# Substitutions in an antibody Fv directed at a bacterial DUF2508 family protein

The target was a bacterial DUF2508 family protein, or possibly one domain of it: MFGKKKNPATYDEKYLLQELMMTKKAMYTAYSNLDNVTDPDLIDCYIYQLNSEQKRYNYLLAKAKESQLSASEF

The starting Fv comprised heavy and light variable domains: VH: DVKLVESGGGLVKLGGSLKLSCAASGFTFNQYYLSWVRQTPEKRLELVATISPSGSLTYHPDTMKGRFTISRDNAKNTLYLQMSSLKSEDTALYYCARKLSKTVPGLAYWGQGTTLTVSS VL: DVVMTQTPLSLPVSLGDPASISCRSSQSLLFLPLFDRLHWYLQKPGQSPKLLIYKASNRASGVPDKFSGSGSGTDFTLKISRVEAEDQGVYFCSQSDWVLPTFGGGTKLEIK

In silico complex, binder last:
């Protein structure tokens, strides 16, 4: 009935890739906003957001690499 | 032209305090993060602190936290570093620095530096 | 903390010869997918650091094309195609976390 392998590692990998994509989009948005903003409080906000999203992305990327190595072994 | 001019360095005894200033001109001061970077006698460069454009957010490496306070006065286009409980390892040339642009975070504009010497 | 490891520490070079300096970071400097957060500086004796290369490979204004940067992620190289006397000084690489940059230990380039 279901011809494709489904297990927790593969399922977690799909959600992990979605989270990476969303984090990437958030970084692009904050970076684009930074280019056009002149208000000091908004500049503070976008840089803080960029730092936060970059840390989240680095965490998710490390998790994705672990998942892909495990998935590729199977 | 972007100009950054540090002042207030000098000779201070162990445990003493000193406030450094950086006068800025040639750019819209309140739109930029600003940093203090020091150069040790061994010529190593170390970030001391960074402050946000509004002055509401400050960032210190763990090793610098608690003894140094970065602040800014956007009406006077001036950056400050209040240093206290000074130790011999704080002897250095202190630079004020600004990023290349709002979107390129590399430090591109540096002052001439002001020297702090901590003596026993 | 992002540790920047720079080699060599001392680089004696004959006048007119090429030079190459290596910089390695403890973690990837790629800011997705826009650029690497790696910059190169030259500090001549008695002067403040001057930006040479930003975002790994972009020459700063007024920097001659004999300076070139390359690399991505964790491994970066600065090359000088023909060393001249005015190129002497200490070269630094730096990563630019938006708020907490860190620096390499420096490479002293001297004409031998």
């Amino acid at each position: 009935m279901f011809g494709k392998k489904k297990n927790p590692a593969t399922y977690d990998e799909k959600y992990l890739l979605q989270e990476l994509m969303m984090t990437k989009k958030a970084m692009y948005t904050a970076y684009s906003n930074l280019d056009n903003v002149t208000d000091p409080d908004l500049i503070d906000c976008y840089i803080y957001q960029l730092n936060s999203e970059q840390k989240r992305y680095n965490y998710l990327l490390a998790k994705a690499k672990e998942s892909q190595l495990s998935a590729s072994e199977f | 032209d972007v100009k950054l001019v540090e002042s207030g360095g000098g000779l201070v005894k162990l445990g003493g305090s000193l406030k450094l200033s950086c006068a800025a001109s040639g750019f819209t001061f309140n739109q930029y993060y600003l940093s203090w970077v020091r150069q040790t006698p061994e010529k190593r460069l170390e970030l001391v602190a960074t402050i946000s454009p509004s002055g509401s957010l400050t960032y210190h490496p763990d090793t610098m936290k608690g003894r140094f306070t970065i602040s800014r006065d956007n009406a006077k286009n001036t950056l400050y570093l209040q240093m206290s409980s000074l130790k011999s390892e704080d002897t250095a040339l202190y630079y004020c620095a600004r990023k290349l642009s709002k979107t390129v975070p590399g430090l591109a504009y540096w002052g001439q530096g002001t020297t702090l010497t901590v003596s026993s | 903390d992002v540790v920047m490891t720079q080699t060599p520490l001392s680089l004696p070079v004959s006048l007119g010869d090429p030079a190459s300096i290596s910089c390695r970071s403890s973690q990837s400097l790629l800011f997705l997918p826009l650029f690497d957060r790696l910059h190169w500086y030259l500090q001549k004796p008695g002067q403040s650091p001057k930006l040479l290369i930003y975002k790994a490979s972009n020459r700063a204004s007024g920097v001659p094309d004999k300076f070139s940067g390359s690399g991505s992620g964790t491994d970066f190289t600065l090359k000088i195609s023909r060393v001249e006397a005015e190129d002497q000084g200490v070269y630094f690489c730096s990563q630019s976390d938006w708020v907490l940059p860190t620096f390499g230990g420096g490479t002293k380039l001297e004409i031998k």

The site was largely helical. Target Asp41 and Asp44 formed an acidic patch near Pro40 and Ile43, facing the heavy chain. The light chain covered a more hydrophobic surface that included target Met27, Tyr28, Tyr31, Ile47 and Leu50, with Asn51 and Gln54 nearby. Numbering is sequential along each chain and follows no antibody convention. All structures and binding changes were computed, and none was measured.

## Design 1

Heavy threonine 103 to histidine was combined with light phenylalanine 31 to valine. The threonine had contacted target Tyr31, Leu34 and Asp35, its backbone hydrogen-bonding to Tyr31, while the phenylalanine lay against target Met27, Tyr31, Leu50 and Gln54. The pair was predicted to bind less tightly, and the starting Fv remained the current lead. Neither new residue could be placed reliably, so contacts offered no explanation.

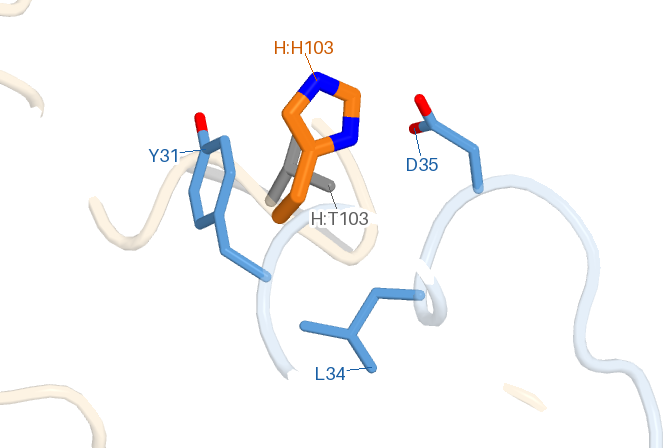
Heavy threonine 103 to histidine, with the old side chain gray, the new one orange, and target Tyr31, Leu34 and Asp35 blue. Only one of the repeated predictions is pictured each time, with dashes for its possible hydrogen bonds; a bond that most other predictions lack is treated as absent in the text.

## Design 2

Light valine 99 to isoleucine altered a CDR-L3 residue that grazed target Ile47 and Asn51. This design matched the current lead in predicted binding and was set aside. Isoleucine only brushed Asn51, suggesting that its extra carbon found little to pack against.

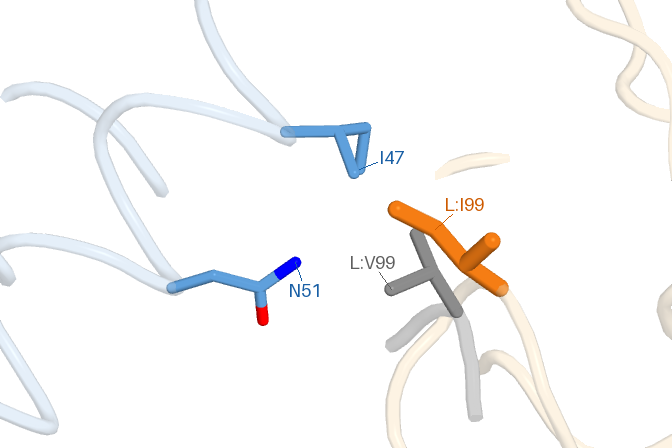
Light valine 99 to isoleucine, with target Ile47 and Asn51.

## Design 3

Heavy serine 56 to lysine replaced a CDR-H2 hydrogen-bond partner of target Asp44. Affinity was estimated to be higher, and this design became the current lead. Lysine formed a salt bridge with target Asp41. Complementing the acidic patch apparently outweighed the losses, which included the serine's bond and one between heavy Ser54 and Asp41.

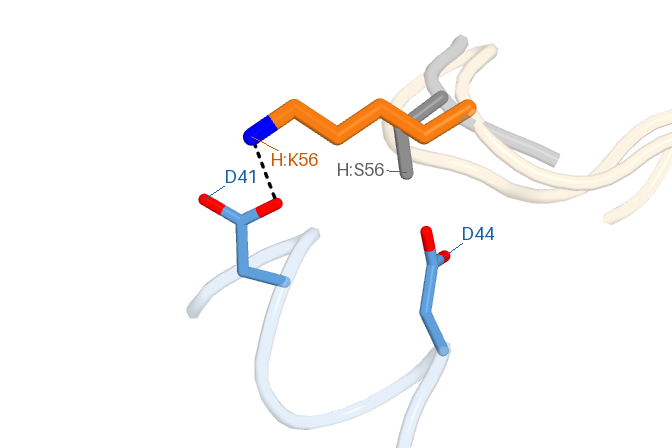
Heavy serine 56 to lysine, with target Asp41 and Asp44.

## Design 4

Heavy asparagine 30 to lysine accompanied light leucine 32 to isoleucine. In the current lead, the asparagine touched target Pro40, and the leucine touched target Lys24, Met27 and Tyr28. Binding was predicted to be about unchanged, and neither substitution was kept. Lysine still met Pro40 without gaining a salt bridge, while isoleucine met target Lys24 and Tyr57, probably an even trade in packing.

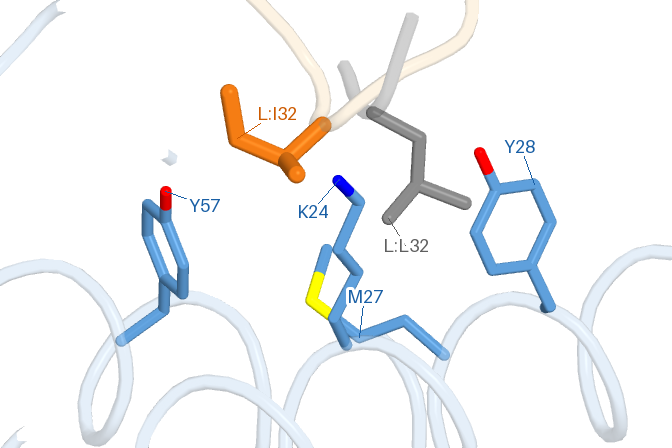
Light leucine 32 to isoleucine, with target Lys24, Met27, Tyr28 and Tyr57.

## Design 5

Light leucine 32 to glycine removed the CDR-L1 side chain lying against target Lys24, Met27 and Tyr28. Alongside it, light lysine 55 to glutamine changed a CDR-L2 residue with no persistent contact. Relative to the current lead, modelled binding improved, and both were carried forward.

The backbones of light Gly32 and Leu30 now hydrogen-bonded to target Gln54, whereas light Gln55 only grazed target Tyr31. Glycine's conformational freedom may have let the loop settle against the helix, although neither substitution was tested alone.

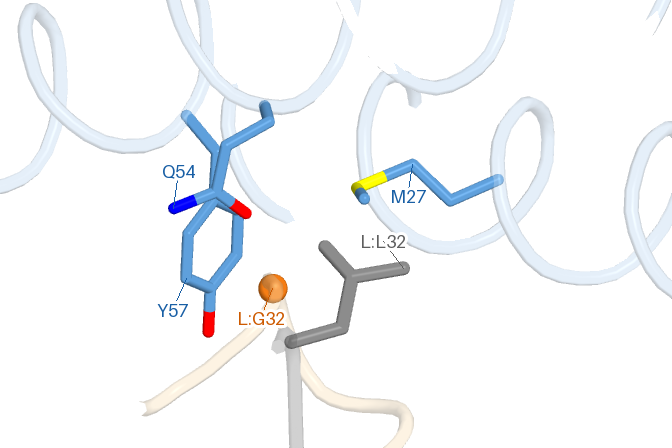
Light leucine 32 to glycine, with the old binder overlaid on the new pose beside target Met27, Gln54 and Tyr57.

## Design 6

Heavy serine 54 to aspartate changed a residue that touched target Pro40 and Asp41 and bonded to Asp44 through both backbone and hydroxyl. With this substitution, affinity was expected to fall, and it was discarded. The new carboxylate sat near both target aspartates, and the heavy Lys56 salt bridge and heavy Ser52 bond to Asp44 disappeared. Charge repulsion was the likely cause.

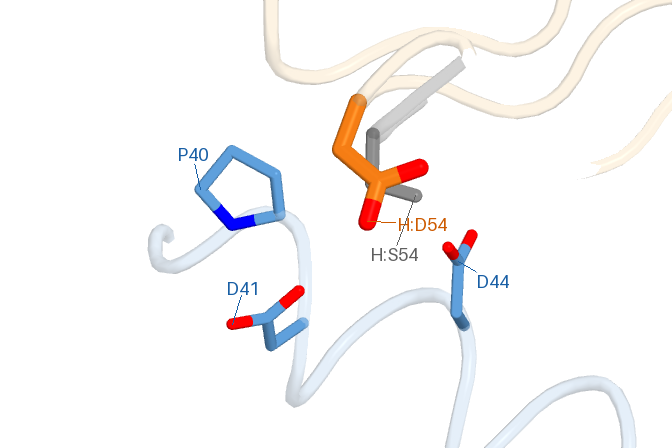
Heavy serine 54 to aspartate, with target Pro40, Asp41 and Asp44.

## Design 7

Heavy lysine 56 to serine was paired with light tryptophan 98 to threonine. The lysine had bridged to target Asp41, and the CDR-L3 tryptophan had covered target Tyr31, Ile47 and Leu50. The design was predicted to bind less tightly and was not retained.

Serine only skimmed target Asp44. Threonine kept Ile47 and hydrogen-bonded to target Asn51, but missed Tyr31 and Leu50. Undoing the gain of design 3 probably contributed, and the lost aromatic packing may have too.

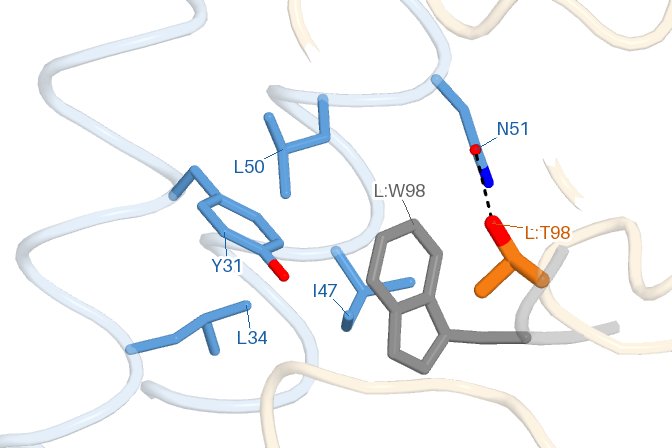
Light tryptophan 98 to threonine, with target Tyr31, Leu34, Ile47, Leu50 and Asn51.

## Design 8

Heavy proline 53 to alanine was made with light valine 99 to threonine. The CDR-H2 proline had rested on target Pro40 and Ile43, while the valine scarcely reached target Asn51. This design outperformed the current lead in predicted binding and replaced it.

Alanine preserved the packing and added a backbone hydrogen bond to target Asp44, while threonine remained marginal. Heavy Lys102 also gained contact with target Leu34 and a bond to the target Asp35 backbone. Unlike proline, alanine has an amide hydrogen to donate, which could explain the gain, though the two substitutions were not separated.

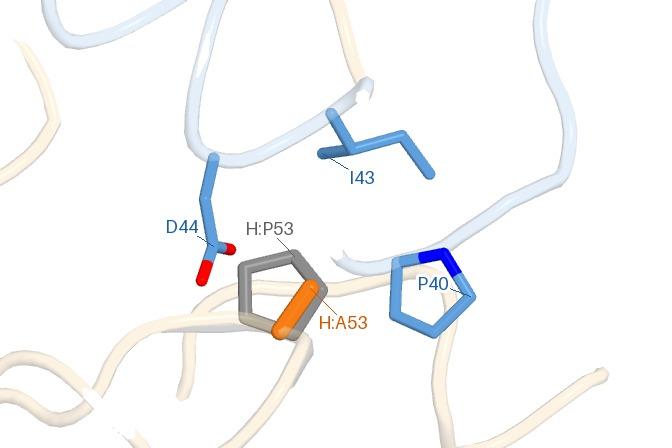
Heavy proline 53 to alanine, with target Pro40, Ile43 and Asp44.

## Design 9

Heavy asparagine 30 to serine and light phenylalanine 31 to tyrosine were introduced together. The asparagine had touched target Pro40, and the phenylalanine target Met27, Leu50 and Gln54. Estimated affinity was close to that of the current lead, which stayed in place. Both residues kept those contacts, and tyrosine added hydrogen bonds to target Asn51 and the Leu50 backbone. These may only have repaid the cost of removing its hydroxyl from water.

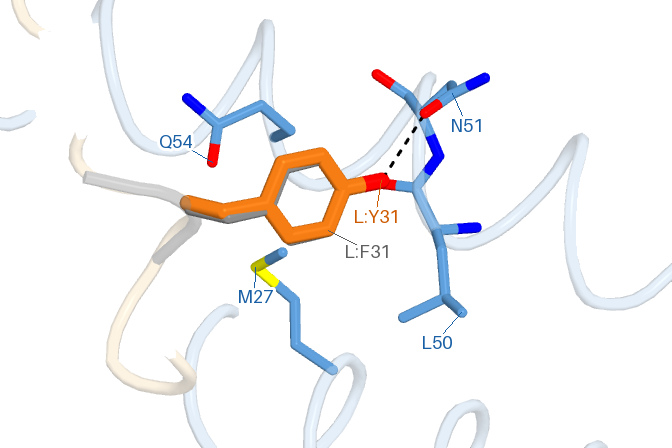
Light phenylalanine 31 to tyrosine, with target Met27, Leu50, Asn51 and Gln54.

## Design 10

Light leucine 30 to isoleucine altered a residue whose backbone bonded to target Gln54. The substitution was predicted to leave binding essentially unchanged and was not adopted. The bond survived, consistent with a contact that depended little on the shape of the side chain.

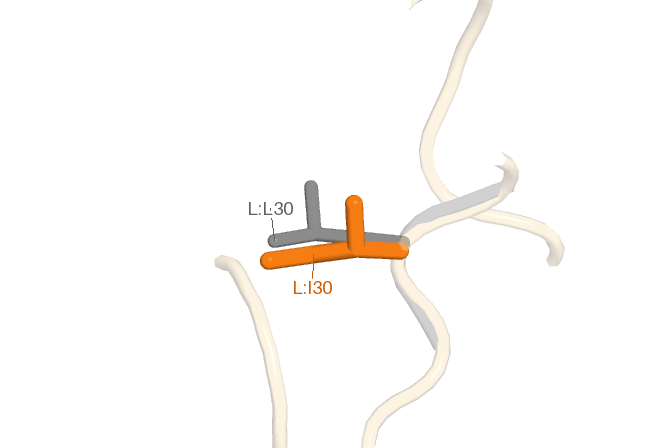
Light leucine 30 to isoleucine, with no target residue near enough to draw.

## Design 11

Light glycine 32 to glutamine was combined with light phenylalanine 35 to leucine. The glycine backbone had bonded to target Gln54, and the phenylalanine had lain against target Tyr31. Relative to the current lead, computed binding deteriorated, and both were dropped.

Glutamine bonded to target Lys24 and touched Tyr57, but both CDR-L1 backbone bonds to Gln54 vanished. Leucine made no lasting contact, and heavy Thr103 lost its bond to target Tyr31. A changed loop conformation, the missing ring or both could have been responsible.

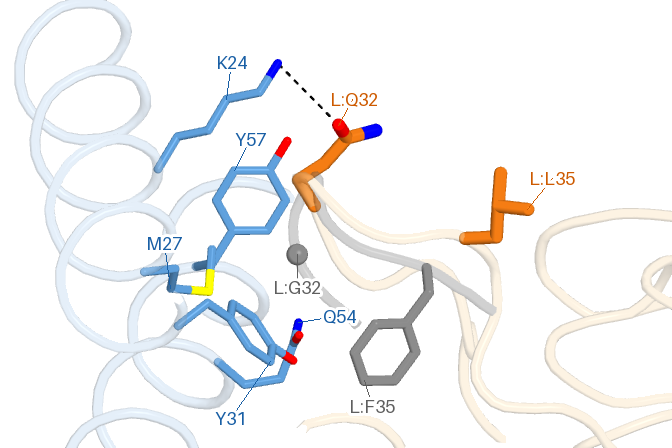
Light glycine 32 to glutamine and phenylalanine 35 to leucine, with target Lys24, Met27, Tyr31, Gln54 and Tyr57.

## Design 12

Light phenylalanine 31 to tyrosine returned with light leucine 34 to serine. The phenylalanine had contacted target Met27, Leu50 and Gln54, and the leucine target Met27, Tyr28 and Tyr31. The pair was predicted to loosen binding, so the current lead stood.

The new tyrosine still touched Met27 and Gln54 and bonded to the Leu50 backbone, while serine offered only a hydrogen bond to Tyr28. Because tyrosine had been tolerated in design 9, losing the leucine's hydrophobic packing was the likelier cause.

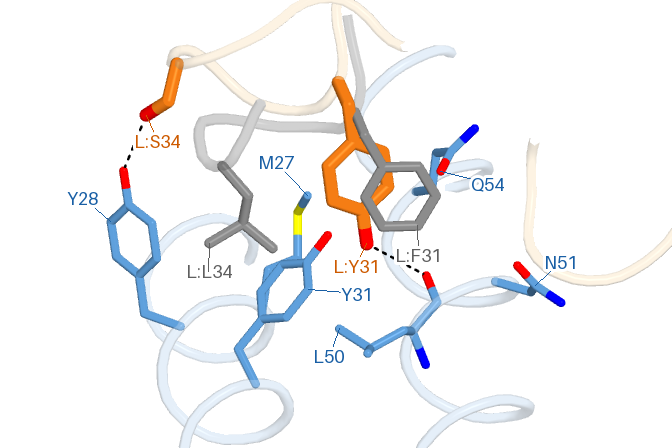
Light phenylalanine 31 to tyrosine and leucine 34 to serine, with target Met27, Tyr28, Tyr31, Leu50, Asn51 and Gln54.

## Design 13

Light phenylalanine 31 to tryptophan accompanied light tryptophan 98 to isoleucine. The first position had contacted target Met27, Leu50 and Gln54, and the second target Tyr31, Ile47 and Leu50. This design underperformed the current lead in predicted binding and was set aside.

Light Trp31 kept the same partners, but light Ile98 reached only target Ile47 and Asn51, and heavy Lys102 lost much of its contact. As in design 7, removing the ring at light 98 was a plausible cause, though neither design isolated it.

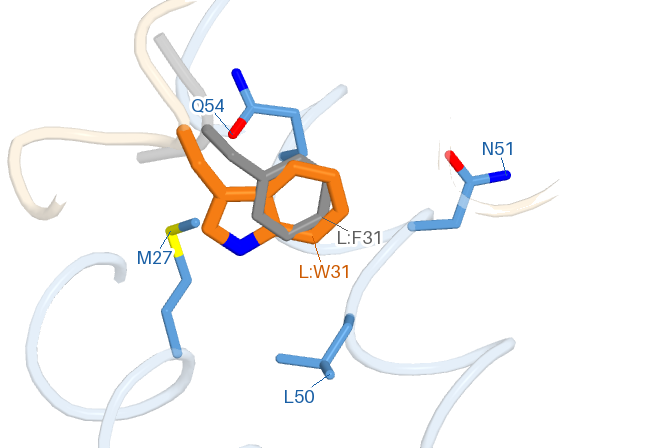
Light phenylalanine 31 to tryptophan, with target Met27, Leu50, Asn51 and Gln54.

## Design 14

Light aspartate 97 to threonine changed a CDR-L3 residue that lay against target Asn51 and bonded to it through the backbone. Affinity was estimated to be near that of the current lead, which was kept. Threonine hardly reached Asn51, suggesting that this contact contributed little.

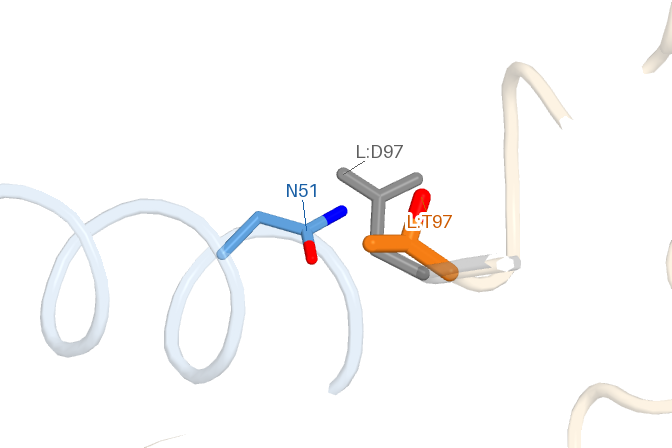
Light aspartate 97 to threonine, with target Asn51.

## Design 15

Heavy threonine 103 to isoleucine altered the CDR-H3 residue touching target Tyr31, Leu34 and Asp35. Binding was predicted to hold steady, and the substitution was not carried forward. Isoleucine, also β-branched, retained these contacts and the backbone bond to Tyr31, so the hydroxyl appeared dispensable.

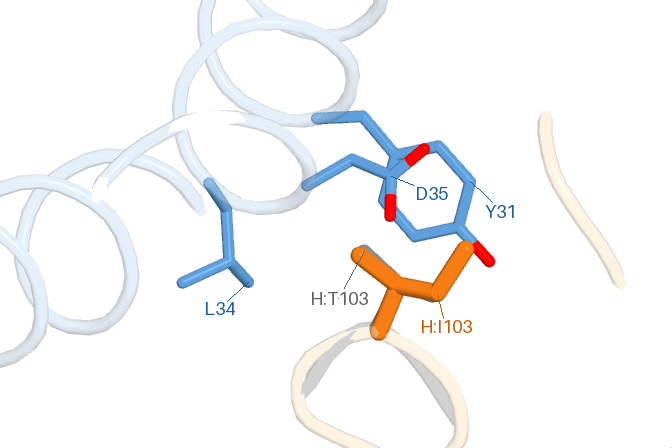
Heavy threonine 103 to isoleucine, with target Tyr31, Leu34 and Asp35.

## The final design and the preferences of the target

Design 8 was the best overall, with predicted binding far better than that of the starting Fv. It carried heavy proline 53 to alanine and serine 56 to lysine, together with light leucine 32 to glycine, lysine 55 to glutamine and valine 99 to threonine.

Its sequence was: VH: DVKLVESGGGLVKLGGSLKLSCAASGFTFNQYYLSWVRQTPEKRLELVATISASGKLTYHPDTMKGRFTISRDNAKNTLYLQMSSLKSEDTALYYCARKLSKTVPGLAYWGQGTTLTVSS VL: DVVMTQTPLSLPVSLGDPASISCRSSQSLLFGPLFDRLHWYLQKPGQSPKLLIYQASNRASGVPDKFSGSGSGTDFTLKISRVEAEDQGVYFCSQSDWTLPTFGGGTKLEIK

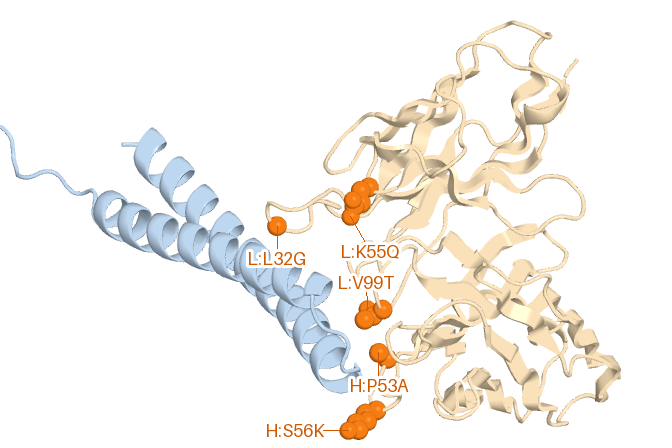
The final complex, with the target pale blue, the binder pale orange and the side chains that differ from the start as orange spheres.

At the acidic patch, the predictions favored a positive side chain at heavy 56, facing target Asp41, and neutral hydrogen-bond donors around target Asp44, supplied by heavy Ser52, Ser54 and the Ala53 backbone. Single substitutions gave the clearest evidence here, supporting lysine at heavy 56 and arguing against a negative charge at heavy 54. Heavy Lys102 and Thr103 covered the region around target Leu34, with isoleucine serving about as well at 103.

On the light chain, where the evidence came mostly from paired substitutions, the predictions favored glycine at 32, with the loop backbone bonded to target Gln54. They also favored keeping light Leu34, Phe35 and Trp98 as large hydrophobic residues around target Tyr31, and accepted phenylalanine or tyrosine at light 31. Designs that shrank any of these hydrophobic side chains were predicted to bind more weakly, even when the replacement made a new hydrogen bond.